# Reading an antibody interface with ribosomal protein uS17

The target was small ribosomal subunit protein uS17 from Mycoplasmoides gallisepticum: MRNSRKVLMGVVVSDKMQKTATVKVESKNRHPFYHKLVISHKKYHVHNEEGENAAKVGDKVLIMETRPLSATKRWRIAKIIERAK

The starting binder was an antibody Fv: VH: QVQLVESGGGVVRPGRSLRLSCAASGFTFSSYDMNWVRQAPGKGLEWVAYIKYDGSKKYYRDSVKGRFTISRDDSKNTLYLQMNSLRTEDTAVYYCARADVFELTPDYYAQSMDVWGLGTTVTVSS VL: DIVMTQSPLSLSVTPGEPASISCRSSQSLSDYFGDLAVDWYLQKPGHSPQLLIYLASVRDSGVPDRFSGSGSGTEYTLKISRVEAEDVGVYYCMQNDPKSATFGQGTKLEIK

Structure prediction before any mutation:
């Protein structure tokens, strides 16, 4: 079993749940016919800290899979890249 | 107590061969991709080679392709670098380094070298 | 091949003052992931290199919060908010693609 983890960047779109944020992640894929970028979005429920260090709506965040053997939430906020203005 | 210990360095003439070993302990060696990185005296770090955890892919800097071979023996928890046709510019301290790996897309991975060995010195001189 | 260019190559800093080191890549990885393309390593005098920052901005375990990393596109920065004596050494950025990992030239940090 390889030690590897998926990593995504996104924007927090909800922070109302206990210890959980919803993060919207943009995906860019090349259209197979037109050969241009097609943008889509997916939402992830991720573990969020409480208090002053919590990610908040509008924050740009890095989310990371938990280690492969974890039975808890599959995603967590690894870094708040940019706070919302 | 994750540890990497290199050995097999020495002084050799150009054109000769050496094999470096890196003994791993304190972690599941067979789960980790691995690197060799070198540093010439008074110079910066230079990546040399990479091997996937299962040995299925190996990558080399251009200047060592065809001369160096990275390999691993998971039953001995040991990484190897076979260095053939050595040149004076290969003179360096050689480090092994463990890779923590991140999938950014199915087609693109990143690594970070989170554990480094102590290094073994290779001197190639006439 | 990607070239990683560090600036400055040498710094002399008064203890307690900030320091900033930049690293420029010759090309981006992708539209989404160029921001994550870089690690930062420190080599203290007489020691092996150690990881400081990975994926451009995530501190490794045990790294003090006075270290921060940022970057976008081809430009990446390591900042030390208040330099301490134990921060002396050579700092390297690295492009983190396993197929062609590439270090910058290094930036030597000294205490003035």
């Amino acid at each position: 079993m390889r030690n590897s983890r998926k990593v995504l960047m996104g924007v927090v779109v909800s922070d109302k749940m206990q210890k959980t944020a919803t993060v919207k992640v943009e995906s860019k894929n090349r259209h197979p016919f037109y050969h241009k970028l097609v943008i889509s979005h997916k939402k992830y429920h991720v573990h969020n800290e409480e208090g002053e260090n919590a990610a908040k709506v509008g924050d740009k965040v890095l989310i990371m899979e938990t280690r492969p053997l974890s039975a808890t939430k599959r995603w967590r906020i690894a870094k708040i890249i940019e706070r919302a203005k | 107590q994750v540890q990497l210990v290199e050995s097999g360095g020495g002084v050799v003439r150009p054109g000769r061969s050496l094999r470096l070993s890196c003994a791993a302990s304190g972690f599941t060696f067979s789960s980790y991709d691995m690197n060799w990185v070198r540093q010439a005296p008074g110079k910066g770090l230079e990546w040399v080679a990479y091997i996937k955890y299962d040995g299925s892919k190996k990558y080399y800097r251009d200047s060592v392709k065809g001369r160096f071979t990275i390999s691993r023996d998971d039953s001995k928890n040991t990484l190897y670098l076979q260095m053939n046709s050595l040149r004076t510019e290969d003179t360096a301290v050689y480090y092994c380094a463990r890779a923590d790996v991140f999938e950014l897309t199915p087609d693109y991975y990143a690594q970070s070298m989170d554990v480094w060995g102590l290094g073994t010195t290779v001197t190639v001189s006439s | 091949d990607i070239v990683m260019t560090q600036s400055p190559l040498s710094l002399s800093v008064t203890p307690g003052e900030p320091a900033s080191i930049s690293c420029r890549s010759s090309q981006s990885l992708s539209d989404y992931f160029g921001d994550l393309a870089v690690d930062w390593y420190l080599q203290k005098p007489g020691h092996s290199p150690q990881l400081l920052i990975y994926l451009a901005s995530v501190r490794d375990s045990g790294v003090p919060d006075r270290f921060s990393g940022s970057g976008s596109g081809t430009e990446y920065t390591l900042k030390i908010s208040r330099v301490e004596a134990e921060d002396v050494g050579v700092y390297y950025c690295m492009q983190n693609d396993p197929k062609s990992a590439t270090f910058g030239q290094g930036t030597k940090l000294e205490i003035k």

The site ran from the target's N-terminal loop, Met1 to Ser4, into a strand carrying Arg5, Lys6 and Val7, with Leu62, Met64, Ala78 and Lys79 on strands nearby. HC and LC mark the antibody's heavy and light chains, each numbered sequentially. All structures and changes in binding were predictions, not measurements. Each candidate was built on the best design up to that point, called the working design.

## Charged positions around the site

The first candidate was LC D31S, at an aspartate with no stable target contact. Against the working design, it tied on predicted affinity. The serine found no lasting partner either, which probably explained the tie.

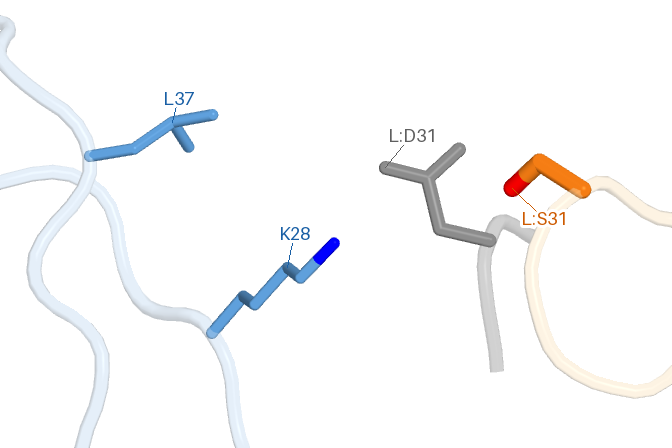
LC D31S with target Lys28 and Leu37, showing the old side chain in gray, the new one in orange and target residues in blue. These views use one predicted model apiece and draw its polar contacts as dashes; the text goes by what most predictions agree on, which may be fewer bonds.

HC D100E lengthened an aspartate that hydrogen-bonded to target Asn3 and formed a salt bridge with Arg5. With this mutation, the antibody was predicted to bind with unchanged strength. Glutamate kept both interactions and added a bridge to target Arg67. Exposed salt bridges often contribute little because water competes for the charges, as may have happened here.

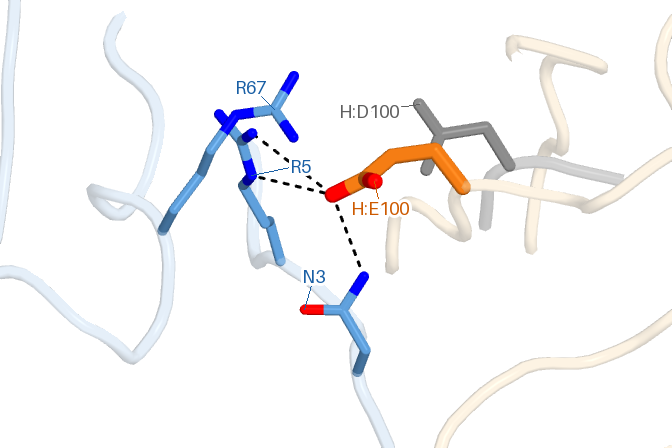
HC D100E with target Asn3, Arg5 and Arg67.

In HC D33E + HC L104W + LC R59D, the original residues respectively paired with target Arg2, rested against Val7 and sat near the like-charged Lys79. The candidate looked like neither a better nor a worse binder in the model. The first two contacts survived and the charge conflict vanished, but HC Asp100 lost its bridge to target Arg5 and LC Leu55 left Val7. Gains and losses may have cancelled.

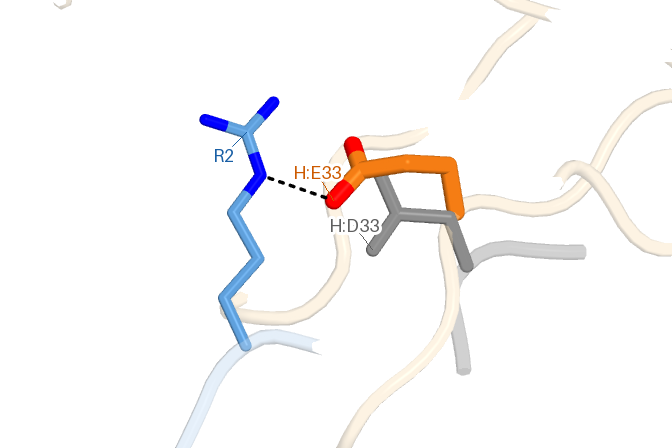
HC D33E with target Arg2.

HC D33Q + HC E103K changed the partner of target Arg2 and a glutamate that lay against Lys6 while making backbone hydrogen bonds to Arg5 and Val7. This candidate lost heavily on predicted affinity, so the starting design remained in place. No reliable bound arrangement emerged. Removing two acids and adding a lysine plausibly made a poor match for this basic stretch.

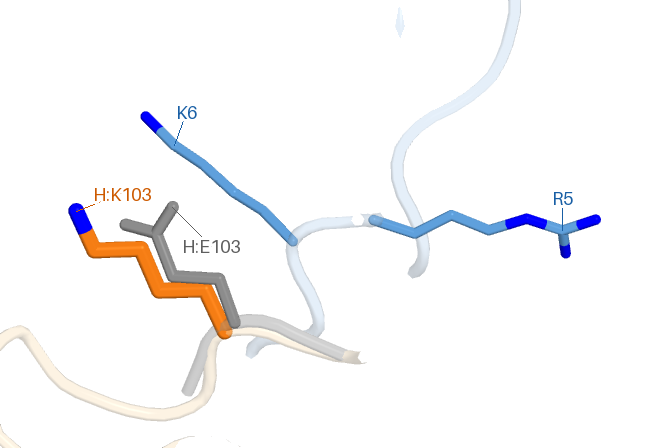
HC E103K with target Arg5 and Lys6.

## The heavy-chain loops along the N-terminal segment

Next came HC K52W + HC D100E + HC A110L. HC Lys52 sat near the equally positive target Arg2, HC Asp100 engaged Asn3 and Arg5, and HC Ala110 had no regular partner. The antibody was predicted to bind more strongly and became the working design. HC Trp52 lay against target Arg2, HC Glu100 touched Arg5, and HC Leu110 made no stable contact. Trading repulsion for an aromatic face beside arginine was a likely benefit, although the tryptophan was never tested alone.

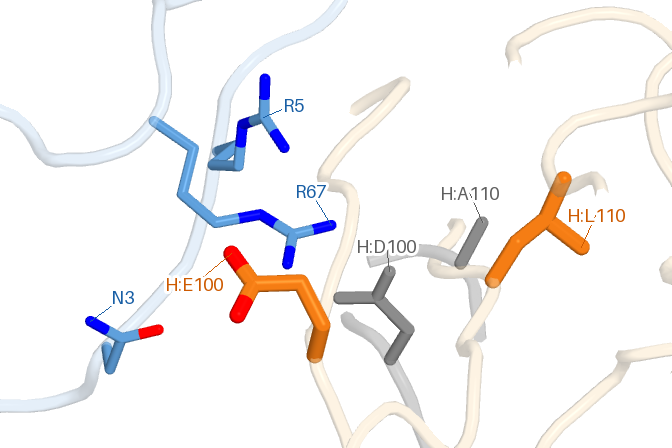
HC D100E + HC A110L with target Asn3, Arg5 and Arg67.

HC S31H + HC E103Y + LC F33L replaced a serine bonded to the backbone of target Met1 and Asn3, the glutamate beside Lys6, and a phenylalanine touching Met9. The modelled candidate looked about as good as the working design. HC His31 exchanged the Met1 hydrogen bond for packing, HC Tyr103 reached target Arg2 and Ser4, and LC Leu33 met Val7. The bonds between backbones persisted, perhaps explaining the tolerance for new side chains.

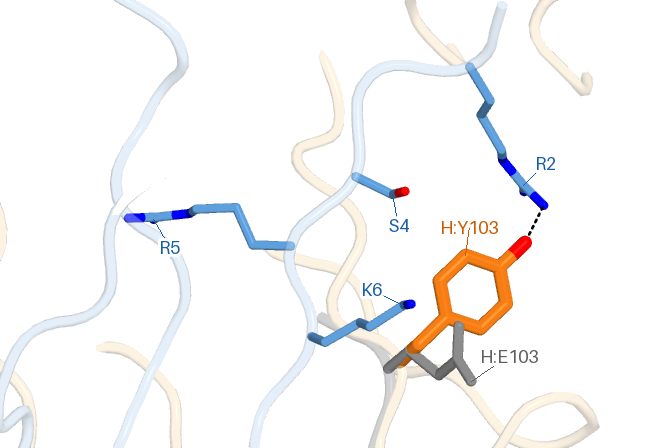
HC E103Y with target Arg2, Ser4, Arg5 and Lys6.

HC K57E + HC L104F altered a lysine with no consistent contact and the leucine on target Val7. Predicted affinity was level with the working design. HC Phe104 still covered Val7 and HC Glu57 found no partner, suggesting that added negative charge needed suitable placement to help.

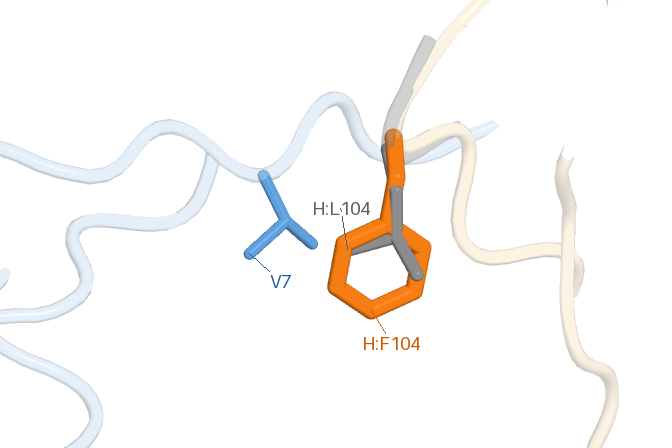
HC L104F with target Val7.

HC E100T + HC F102K replaced a glutamate touching target Arg5 and a phenylalanine nestled among Arg5, Val7 and Met64. Bearing both, the antibody was expected to bind far less strongly. The model could not place it with confidence. Losing an acid while putting a positive charge into a partly greasy, already basic site was a plausible cause.

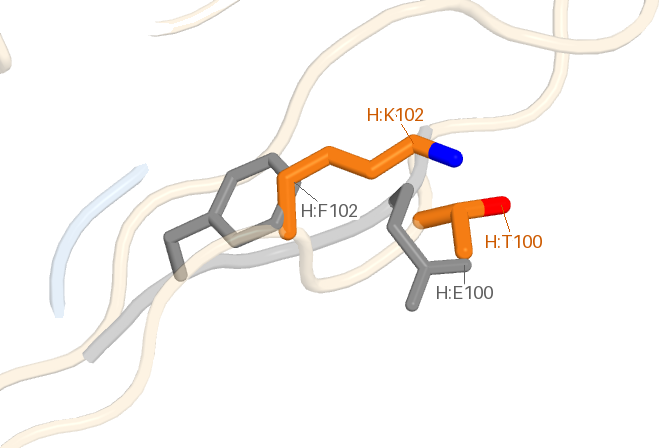
HC E100T + HC F102K, with the old binder overlaid on the new pose and no target residue near enough to draw.

HC Y53N shrank a tyrosine that leaned on target Arg2. In the prediction, it looked like a worse binder than the working design. Asparagine still touched Arg2, but HC Phe102 lost contact with target Arg5 and LC Tyr54 with Met64. The broad ring probably supported the arginine and seated the segment better than a small amide could.

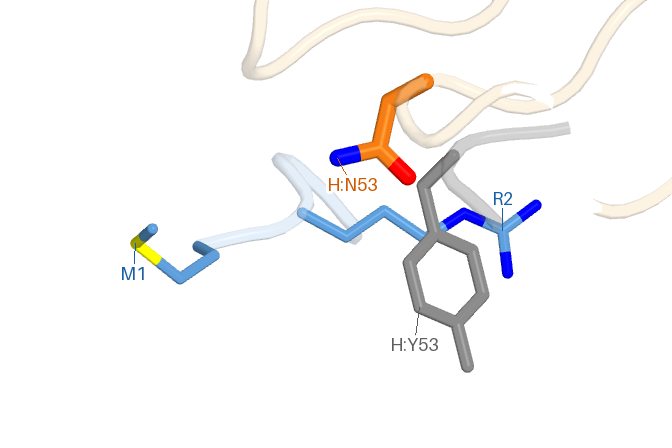
HC Y53N with target Met1 and Arg2.

## Where HC CDR3 meets the light chain

HC F102D + LC Y32T + LC L55F changed the phenylalanine among target Arg5, Val7 and Met64, a tyrosine grazing Met9, and a leucine brushing Val7 and Met64. The candidate fell far behind on computed affinity. Its pose was too uncertain to read contacts from. Both candidates that put a charge at HC 102 fared badly, hinting that the hydrophobic ring mattered, though each carried other mutations.

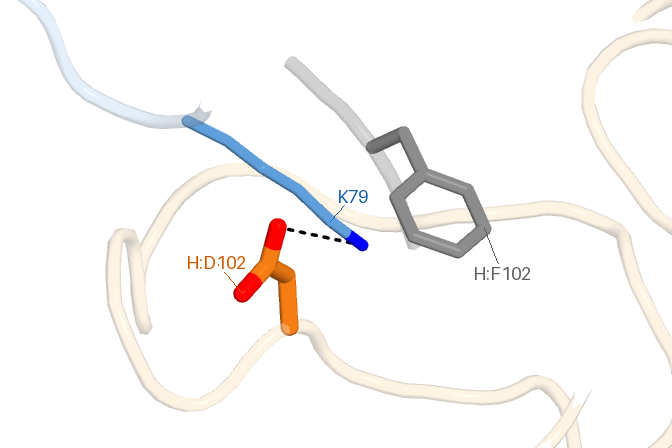
HC F102D with target Lys79, the old binder overlaid on the new pose.

LC D35G removed a side chain that had no persistent target contact. The antibody was predicted to bind slightly more strongly and became the working design. LC Gly35 just reached target Lys79, and LC Phe33 gained contact with Leu62. The loop may have settled more comfortably without the aspartate.

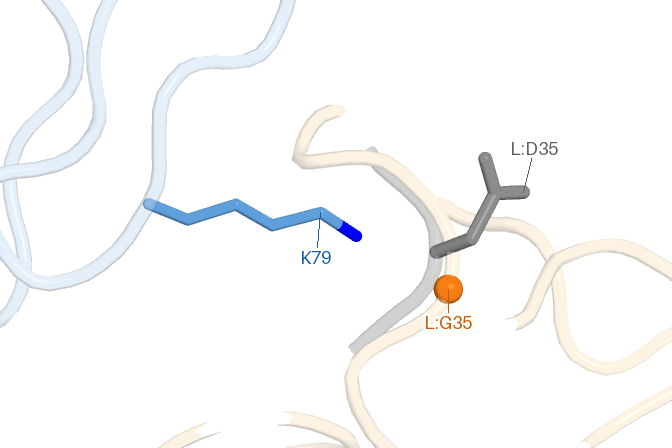
LC D35G with target Lys79.

LC G35S then replaced that glycine at the edge of target Lys79. It looked neither better nor worse in the model, so glycine stayed. A backbone hydrogen bond to Lys79 appeared, while HC Glu100 lost its bonds to target Asn3 and Arg5. The tie suggested that glycine's special flexibility was not required.

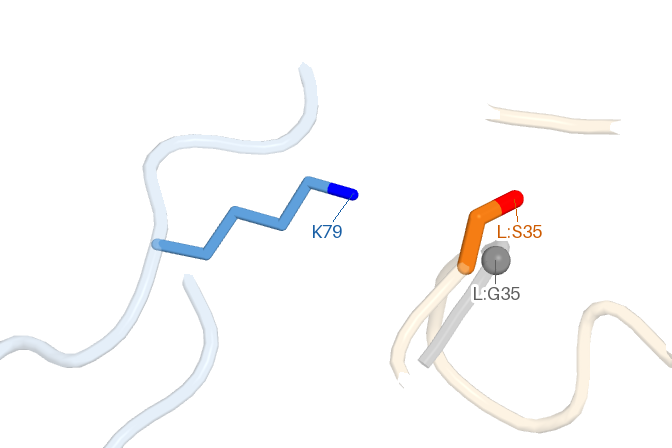
LC G35S with target Lys79.

HC E100D + HC S112T shortened the glutamate, by then engaging target Asn3, Arg5 and Arg67, and changed a serine with no stable contact. The candidate lost slightly on predicted affinity. HC Asp100 kept only the Arg5 salt bridge, and HC Phe102 slipped off target Met64. Longer reach may have helped in this setting, but the two acids had tied earlier and the threonine could have contributed.

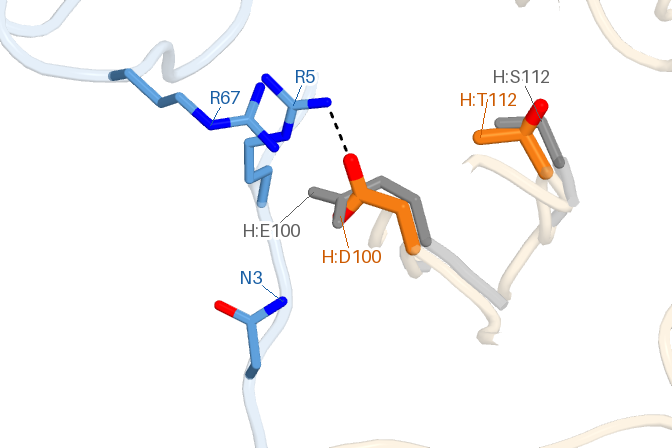
HC E100D + HC S112T with target Asn3, Arg5 and Arg67.

## Around target Val7, Ala78 and Arg2

HC L104F + LC V58L enlarged the residues resting on target Val7 and Ala78, respectively. With this pair, the antibody was predicted to bind more strongly, and it became the working design. Both residues kept their partners, possibly with a snugger hydrophobic fit. The earlier tie involving HC L104F pointed toward LC Leu58, but the backgrounds differed and neither mutation was isolated.

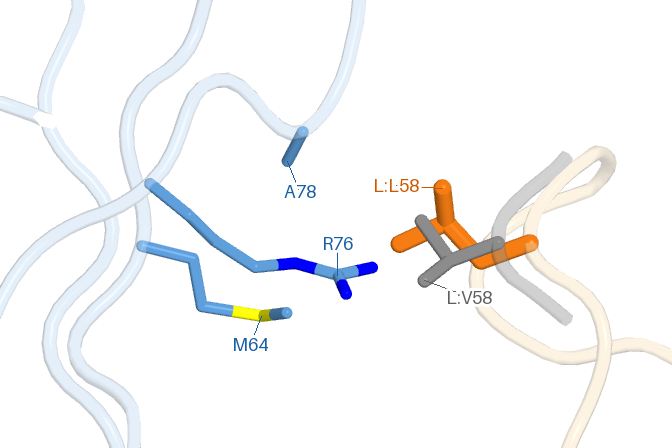
LC V58L with target Met64, Arg76 and Ala78.

HC D33H + LC L58V replaced the aspartate paired with target Arg2 and the leucine on Ala78. The modelled candidate looked like a far worse binder. HC His33 merely grazed target Met1, HC Trp52 lost Arg2, and HC Ser31 lost its hydrogen bonds to Met1 and Asn3. LC Val58 touched target Met64 and Ala78. Losing the salt bridge probably unsettled the N-terminal loop, although the valine may have shared the blame.

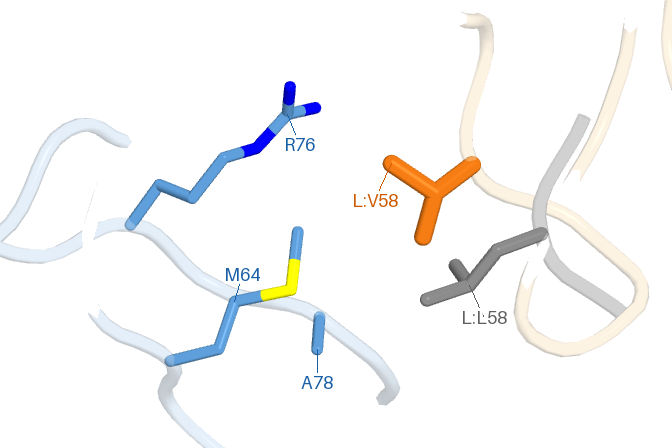
LC L58V with target Met64, Arg76 and Ala78.

## The whole interface

The best design carried HC K52W + HC D100E + HC L104F + HC A110L + LC D35G + LC V58L. It was predicted to bind far better than the start, with moderate confidence in the modelled interface.

Its sequence was: VH: QVQLVESGGGVVRPGRSLRLSCAASGFTFSSYDMNWVRQAPGKGLEWVAYIWYDGSKKYYRDSVKGRFTISRDDSKNTLYLQMNSLRTEDTAVYYCARAEVFEFTPDYYLQSMDVWGLGTTVTVSS VL: DIVMTQSPLSLSVTPGEPASISCRSSQSLSDYFGGLAVDWYLQKPGHSPQLLIYLASLRDSGVPDRFSGSGSGTEYTLKISRVEAEDVGVYYCMQNDPKSATFGQGTKLEIK

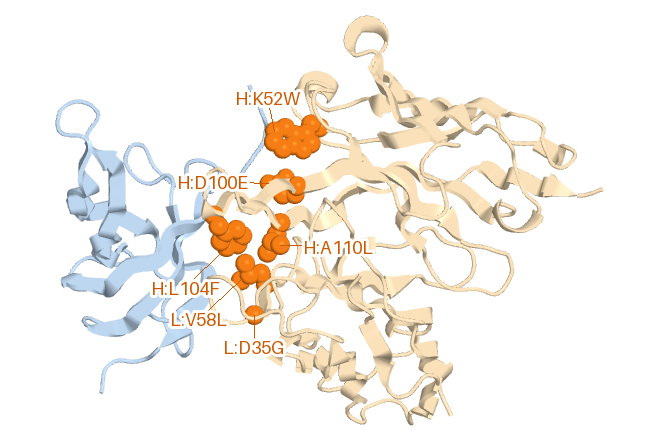
The final complex, with the target in pale blue, the binder in pale orange and side chains that differ from the start as orange spheres.

The predictions favored a binder that met the target's basic N-terminus with acids and aromatic rings. Around target Arg2, that meant an acid at HC 33 and rings at HC 52 and 53. Target Asn3 and Arg5 suited an acid at HC 100, with at most a slight preference for glutamate. HC 101 and 103 paired with the target strand through their backbones, and HC 103 accepted either glutamate or tyrosine.

Farther along, the predictions favored hydrophobic side chains: HC Phe102 against target Met64, leucine or an aromatic at HC 104 over Val7, and probably LC Leu58 on Ala78. A small neutral residue suited LC 35. They argued against shrinking HC Tyr53 to asparagine and, on the evidence of combined mutations, against removing the HC 33 acid, charging HC 102 or placing lysine beside the basic strand.